The target is a polymerase beta nucleotidyltransferase domain-containing protein from Chloroflexota: MALDITPEQMAVYQATARRRRQQKAQALAARHQRAWQVAREGAQLLKERFGARRVVVFGSALFPEKFYVRSDVDLAVWGVPERLYYRAVSRLLSLDPGISVDLVEAELAPPELLATIEREGVVL

The starting binder is a nanobody (VHH) of 121 residues: QVQLQESGGGLVQAGGSLRLSCAASGRGFSIISMGWFRQAPGTEREFVAAIRWSSGTTYYADSVKGRFTISIDKAKNTVYLQMNSLKPEDTAVYYCAARTRGRDGMQRLYWGQGTQVTVSS

Structure prediction before any mutation:
């Protein structure tokens, strides 16, 4: 049995591959939109319920082409008391079970990371 | 990068006790704090207890204060949760969490796979 791919079969394979790439891109864009919703809702929650003076989103969420299926939302926060950190994490995780949030206490960030957050991040 | 191994879950009668353990392993990180969360079917994952690695300062959810005690063994990179006076409402999957700092300075939160605790009346 010969394994041949006709021009017609190749066209079907190429069309299927294009459709799958488009569907994947649409899903990642939708996930990116949800990630930004989580970031904005999380920032509001941190300020209203947990004492945050300032919240900055940074990292891969800033760049749609770098935001993959397992990418987290990175938030830097100022002013959240240490005793409330894990309670804040619990509430942030409840916003969307498909979107993980890494919460960085800016007071504990090393200078190089803090400079990157300040330069590249978006204040919420 | 960081792996968390939970143990100690099981079935226990109301009023009984269990001790959960969670060991952190891997390279290129330091532990800022570790803690425990729990999730019952149909509910949100909730905070239970946490301990700051450097100071030993502890924090508890109101529902477990006085009954649960969190502690650490720094030499083993292990956190423990002693659960006394257990109630049926303590039934949940218990998740270990570790807040770490990597060599790049990034703070990251890692999760264990969970251990089931079932408290029968």
């Amino acid at each position: 049995m010969a394994l041949d791919i006709t021009p017609e079969q190749m066209a079907v394979y190429q069309a299927t591959a294009r459709r799958r790439r488009q569907q994947k891109a649409q899903a990642l864009a939708a996930r990116h939109q949800r990630a930004w919703q989580v970031a904005r809702e999380g920032a509001q929650l941190l300020k209203e319920r947990f004492g945050a003076r300032r919240v900055v989103v940074f990292g891969s969420a800033l760049f749609p082409e770098k935001f993959y299926v397992r990418s987290d939302v990175d938030l830097a926060v100022w002013g959240v008391p240490e005793r409330l950190y894990y309670r804040a994490v619990s509430r942030l995780l409840s916003l969307d079970p498909g979107i993980s949030v890494d919460l960085v206490e800016a007071e504990l960030a090393p200078p190089e990371l803090l400079a990157t957050i300040e330069r590249e991040g978006v204040v919420l | 990068q960081v792996q968390l191994q939970e143990s100690g879950g099981g079935l226990v009668q109301a009023g009984g006790s269990l001790r959960l353990s969670c060991a952190a392993s891997g390279r290129g990180f330091s532990i800022i704090s570790m803690g425990w969360f729990r999730q019952a079917p149909g509910t949100e994952r909730e905070f239970v207890a946490a301990i700051r690695w450097s100071s030993g300062t502890t924090y508890y959810a109101d529902s477990v204060k006085g009954r649960f005690t969190i502690s650490i063994d720094k030499a083993k990179n292990t956190v423990y949760l002693q659960m006394n006076s257990l109630k049926p409402e303590d039934t949940a999957v218990y998740y270990c969490a570790a807040r770490t700092r990597g060599r790049d300075g990034m703070q990251r939160l890692y999760w264990g796979q969970g251990t089931q605790v079932t408290v029968s009346s």

The site covers a target helix running from E82 to S94, the strand from D102 to E105, and nearby residues including F58, D74, L108, P110 and L113. The nanobody meets the helix largely with CDR1, CDR2 and framework residues, while CDR3 extends across to the strand and its surroundings. Numbering is sequential along each chain and follows no antibody scheme. All structures and binding outcomes here are computed predictions, with no experimental measurement behind them.

Each variant is built on the best design so far, called the reference, and compared with it. At first that is the starting nanobody.

The first variant is G35→T/R99→V. G35 in CDR1 has no regular contact with the target, whereas R99 in CDR3 lies against target Y85 and E105, hydrogen bonding to the tyrosine and forming a salt bridge with the glutamate. The pair underperforms in silico. No reliable bound structure emerges, so there are no new contacts to inspect. A short, nonpolar valine cannot reproduce the arginine's polar interactions, which is a plausible cause, but the threonine may also contribute.

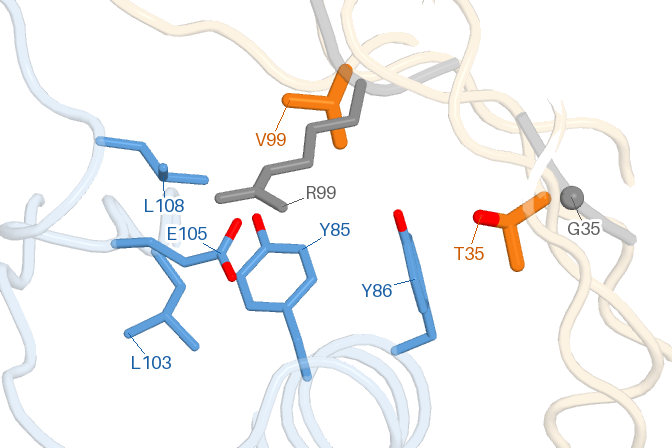
The binder's G35→T/R99→V, with old side chains in gray, new ones in orange, and target Y85, Y86, L103, E105 and L108 in blue. Throughout, dashed lines are the polar contacts of just the one model drawn; only those that persist from model to model count as bonds in the text.

Next comes S33→I/A97→V. S33 in CDR1 rests on target Y86 and hydrogen bonds to it through both backbone and side chain, while A97 in CDR3 has no consistent partner. This variant ranks far lower than the reference, and its placement on the target is uncertain. Isoleucine removes the serine hydroxyl and adds branched bulk beside Y86, although its effect cannot be separated from the valine's.

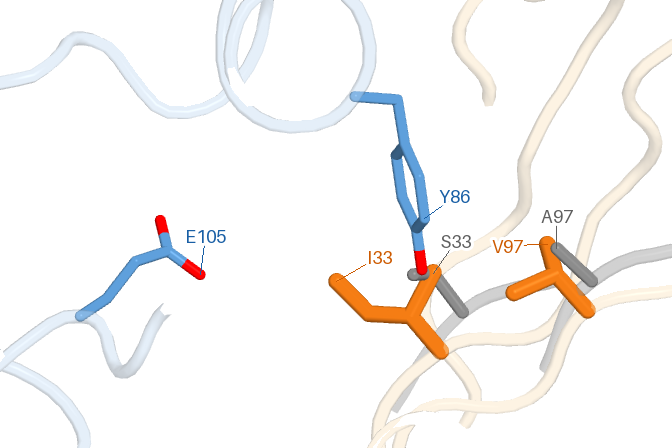
S33→I/A97→V on the binder, shown with target Y86 and E105.

S33→K changes only that serine, the hydrogen-bonding partner of target Y86. It underperforms in silico by a wide margin, without a dependable model of the complex. A replacement at position 33 is therefore enough to do serious harm. Probably a long, charged lysine cannot fit where a small hydroxyl sits close against the tyrosine.

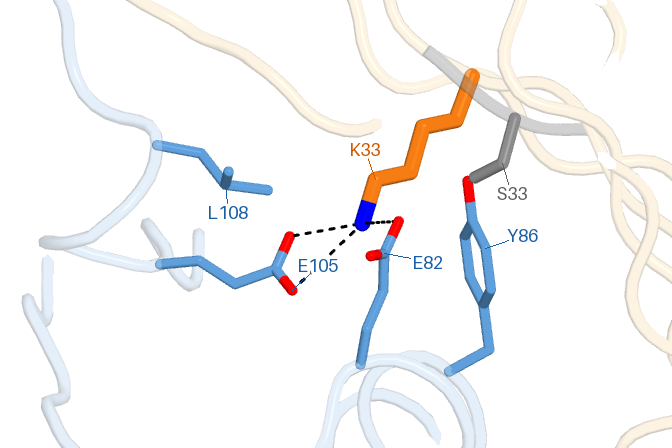
The binder's S33→K among target E82, Y86, E105 and L108.

With R99→L, the arginine that links CDR3 to target Y85 and E105 is replaced on its own. The result ranks far lower, and the prediction does not settle on a bound arrangement. Leucine offers hydrocarbon surface but neither a positive charge nor a side-chain hydrogen-bond donor. Valine lacks these too, which suggests that the polar tip of arginine matters here.

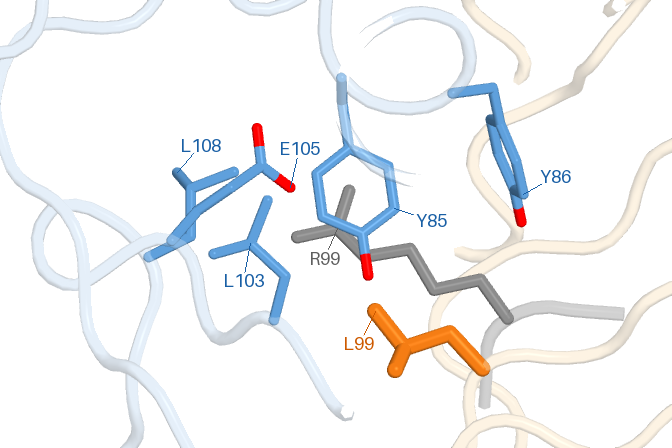
R99→L in the binder's CDR3, with target Y85, Y86, L103, E105 and L108.

S33→T/G105→S adds a methyl group to the residue facing target Y86 and gives a side chain to a CDR3 glycine that only grazes target P110 and L113. The combination ranks lower, with a pose too uncertain to read. Threonine keeps a hydroxyl, but its branch may crowd Y86. Alternatively, the loop may need glycine's flexibility, and this variant cannot distinguish the two explanations.

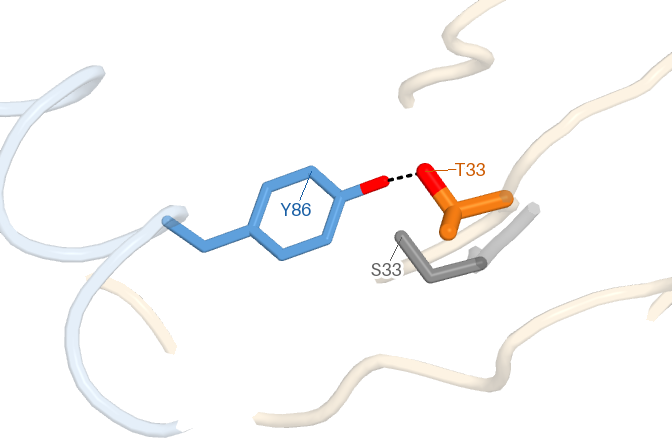
The binder's S33→T replacement beside target Y86.

L109→R puts a charge at a CDR3 position where leucine lies against target V89. It underperforms the reference in silico and yields no trustworthy interface. The likely difficulty is that V89 offers a nonpolar surface, which cannot compensate a charged group for the water it gives up.

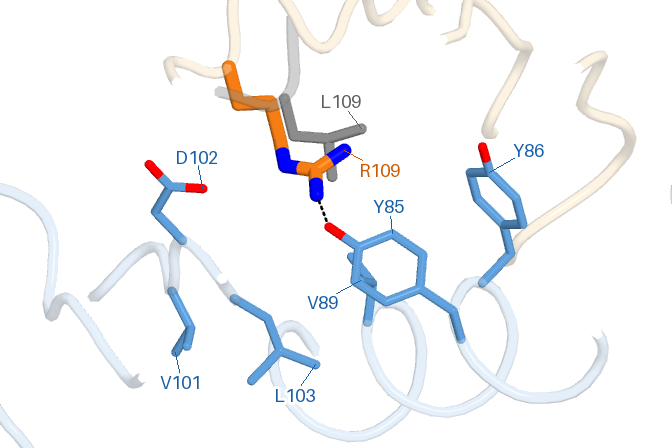
L109→R on the binder, near target Y85, Y86, V89 and V101 to L103.

L109→F exchanges the same leucine, the neighbor of target V89, for an aromatic residue. The ranking is essentially unchanged, and the reference keeps its leucine. Phenylalanine touches target Y85, Y86 and V89. Elsewhere, binder M34 gains a backbone hydrogen bond to Y86, and binder R52 a salt bridge to target E105. However, binder R99 loses its hydrogen bond to Y85 and its packing against E105, and binder E44 no longer packs against target S94. The ring seems to be accommodated through adjustments whose gains and losses cancel.

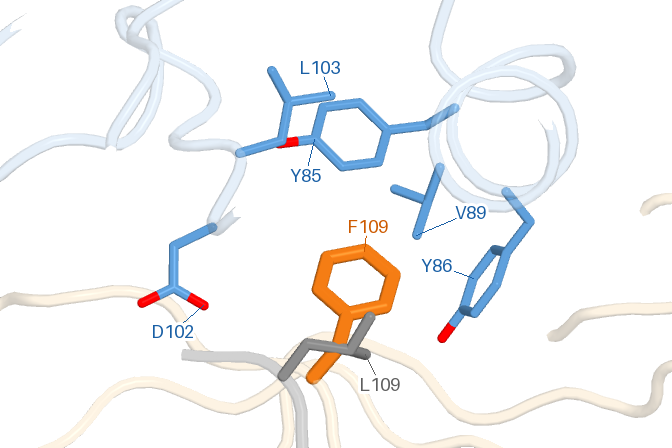
The binder's L109→F with target Y85, Y86, V89, D102 and L103.

Also in CDR3, M106→F replaces a methionine nestled against target F58 and L113. This one ranks lower, and no convincing bound pose is found. Both side chains are hydrophobic, so shape is the likelier issue: methionine can bend into spaces that a rigid ring cannot.

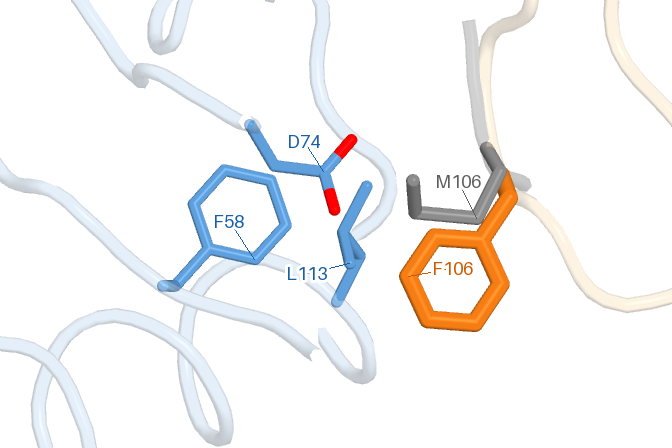
M106→F on the binder, alongside target F58, D74 and L113.

M106→Y offers a ring with a hydroxyl in place of that methionine on target F58 and L113. It too underperforms in silico, leaving its contacts unresolved. The hydroxyl brings no rescue, and the two aromatic variants together suggest that this patch suits a slimmer, more flexible side chain.

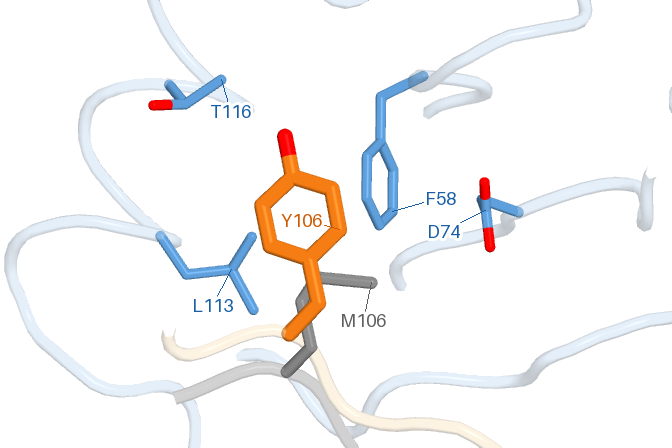
The binder's M106→Y with target F58, D74, L113 and T116.

L109→M swaps the branched leucine on target V89 for an unbranched side chain of similar size. It outperforms the starting design in silico and becomes the reference. Methionine keeps the V89 contact and also reaches target Y85. Phenylalanine reaches Y85 as well, so that contact alone is an incomplete explanation. Methionine may add nonpolar packing without unsettling its neighbors as the ring does, and without arginine's charge.

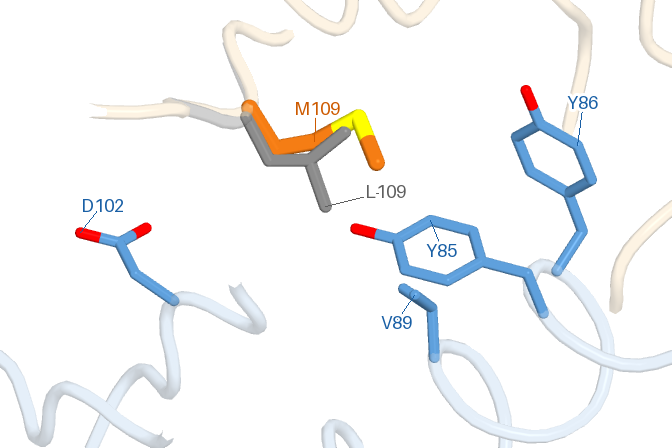
L109→M in the binder, shown with target Y85, Y86, V89 and D102.

With M109 carried forward, A50→Q lengthens a small CDR2 residue that sits against target Y86. The variant ranks lower. Glutamine still touches Y86 and adds a hydrogen bond to the backbone of target E82. Binder M34 and R99 also gain contacts with Y86, while R99 loses its packing against target E105. These contacts do not readily explain the decline, though confining a larger polar group may cost more than the new bonds return.

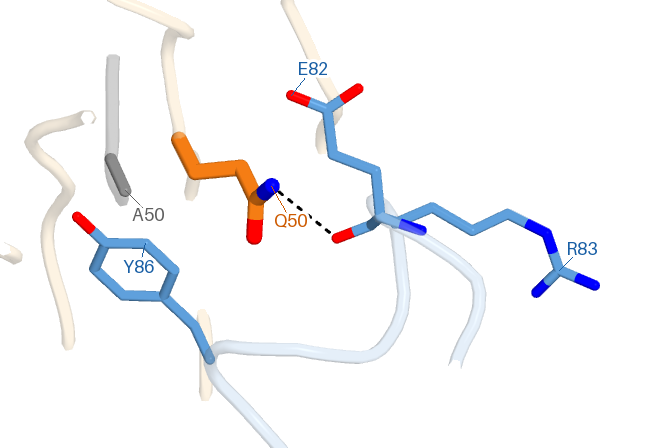
The binder's A50→Q next to target E82, R83 and Y86.

I32→F enlarges a CDR1 residue that has no lasting contact with the target. In silico, it underperforms the reference. The ring finds target L108, but CDR3 loses several interactions: R99 packing against target E105, M106 packing against target F58, and the hydrogen bond from Q107 to the E105 backbone. The new contact appears to come at the expense of how CDR3 is seated.

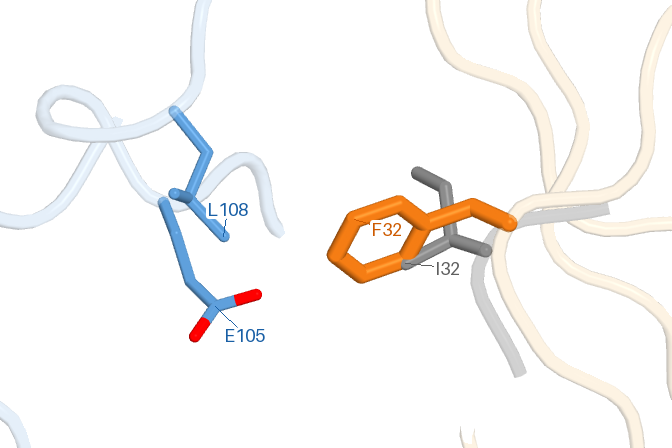
I32→F in the binder's CDR1, with target E105 and L108.

Y59→N shortens a CDR2 tyrosine that hydrogen bonds to target E82 and lies along both E82 and R83. It ranks lower. Asparagine retains only the R83 contact, and binder R99 shifts its packing from target E105 to Y86. Although asparagine can donate hydrogen bonds, it is probably too short to reach the glutamate.

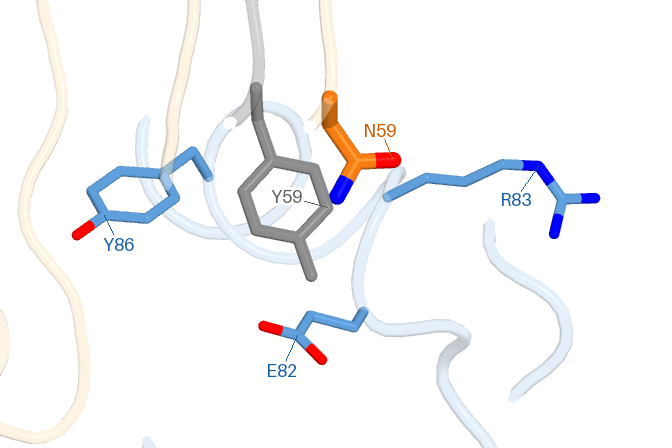
The binder's Y59→N beside target E82, R83 and Y86.

Y59→L puts a purely nonpolar side chain in place of the same tyrosine on target E82 and R83. This design ranks far below the reference. Leucine touches target R83 and Y86 but has no contact with E82. Losing that interaction is a likely cost, and placing a greasy group beside charged residues may explain why leucine fares worse than asparagine.

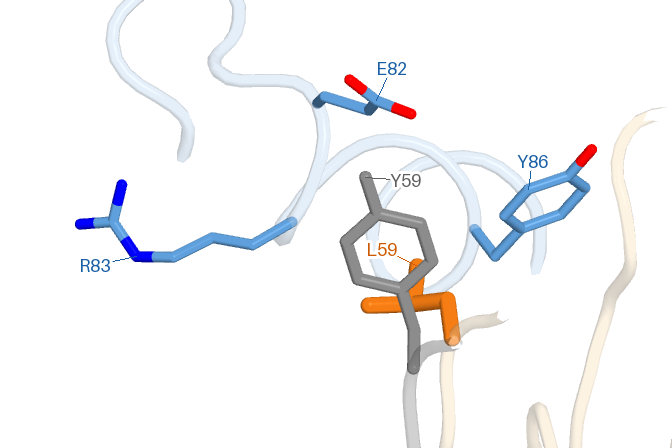
Y59→L on the binder, with target E82, R83 and Y86.

D104→T removes a negative charge from a CDR3 position with no stable target contact. The variant ranks higher, so the reference now carries T104 along with M109. Threonine only brushes target P110 and L113, but binder R108 gains a salt bridge with target D102. The benefit may thus be indirect: removing the aspartate could free R108 or reshape the loop, and could ease repulsion from the site's acidic residues.

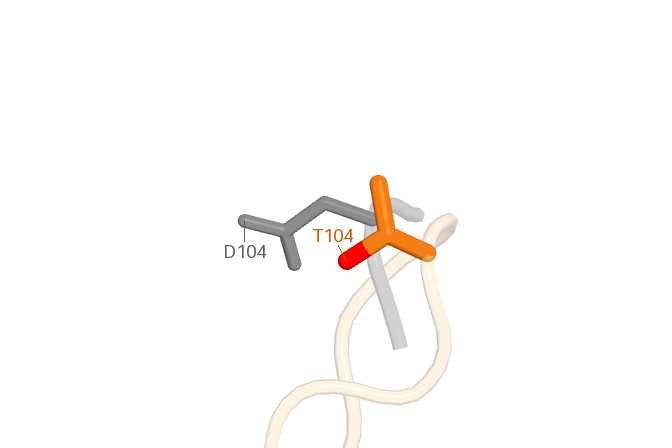
The binder's D104→T, with no target residue near enough to be drawn.

Y59→Q tries a longer amide at the tyrosine that bonds to target E82 and leans on R83. It underperforms the updated reference in silico. Glutamine contacts only R83, even as binder S33 and M109 pick up packing against target Y86 and Y85, respectively. Asparagine, leucine and glutamine all lose E82, which points to the value of tyrosine's rigid reach and terminal hydroxyl.

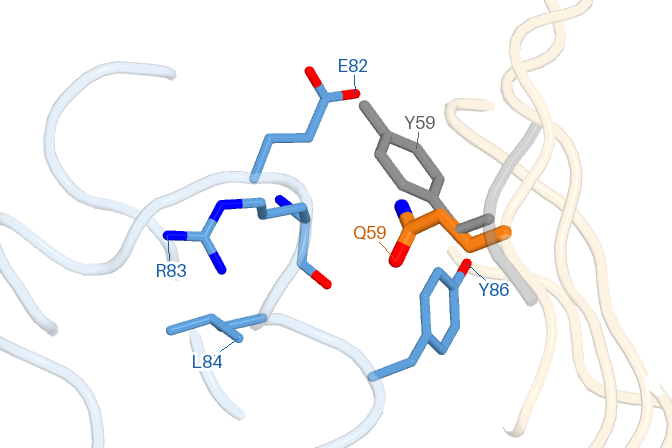
Y59→Q on the binder, among target E82, R83, L84 and Y86.

R52→I/R101→M replaces two arginines with hydrophobic residues. R52 in CDR2 lies against target E82 and forms a salt bridge with it. R101 in CDR3, which hydrogen bonds to the backbone of target L108 in the starting design, has no persistent contact in the current reference. The pair outperforms that reference in silico, and both replacements are kept. I52 still packs against E82, and M101 settles onto L108. Binder S33 regains its packing and backbone hydrogen bond with target Y86, and binder R45 its backbone hydrogen bond to target S90. Better nonpolar contact and seating may outweigh the lost salt bridge, but neither replacement can be credited separately.

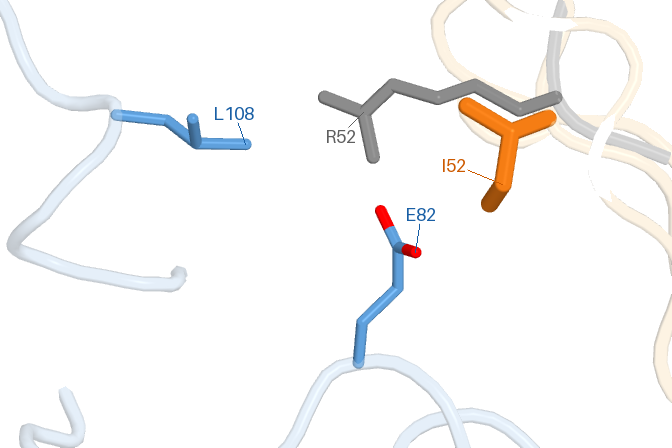
The binder's R52→I replacement, with target E82 and L108.

A97→T adds a hydroxyl and some bulk to a CDR3 alanine that now makes glancing contact with target Y86. It ranks about level with the reference and is not carried forward. Threonine likewise only skims Y86, while binder S33 loses its backbone hydrogen bond to that residue and binder F47 its packing against target R87. The larger side chain seems tolerated without offering anything useful.

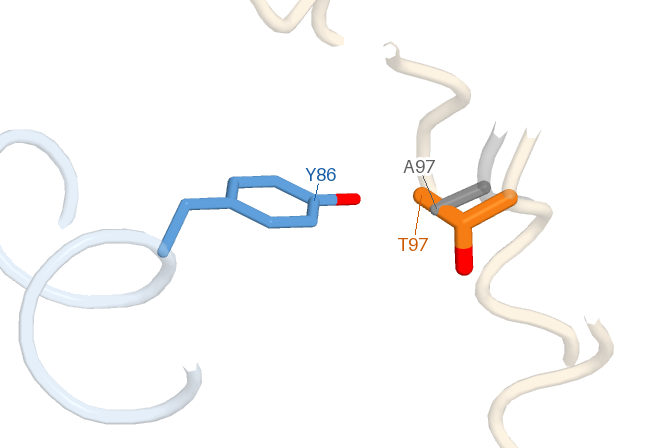
A97→T on the binder, near target Y86.

The best design overall is R52→I/R101→M/D104→T/L109→M, which ranks far higher than the starting nanobody and has a confidently predicted interface: QVQLQESGGGLVQAGGSLRLSCAASGRGFSIISMGWFRQAPGTEREFVAAIIWSSGTTYYADSVKGRFTISIDKAKNTVYLQMNSLKPEDTAVYYCAARTMGRTGMQRMYWGQGTQVTVSS

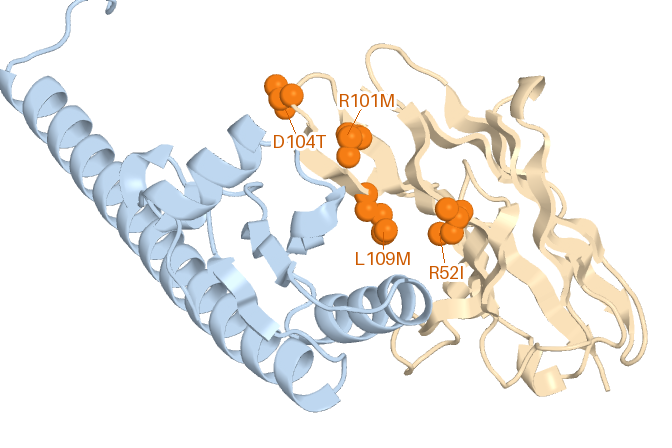
The whole final complex, with the target in pale blue, the binder in pale orange, and side chains that differ from the start as orange spheres.

The predictions favor a binder that closely surrounds target Y86 and covers the adjoining helix. Small residues suit binder positions 33 and 50, with serine supplying hydrogen bonds and alanine a compact packing surface. The framework aromatics F37, F47 and W111 cover the helix from target Y86 to L93, although no variant tests them. Long side chains with polar tips are preferred at binder 59, where tyrosine reaches target E82, and at 99, where arginine engages target Y85 and E105.

Elsewhere in CDR3, the predictions favor flexible hydrophobic side chains. In the final model, binder M106 lies against target F58, D74 and V104, and M109 against target Y86 and V89. Between them, binder Q107 and R108 hold the target strand at E105 and D102. Neutral threonine is preferred to aspartate at binder 104, and hydrophobic I52 and M101 are favored as a pair.

On the binder, the changes to avoid are added bulk at 32, 33 or 50, aromatic rings at 106, a positive charge at 109, and replacements that give up the polar reach of Y59 or R99. A new contact does not by itself improve predicted binding, so weigh each one against what it displaces in the rest of the interface.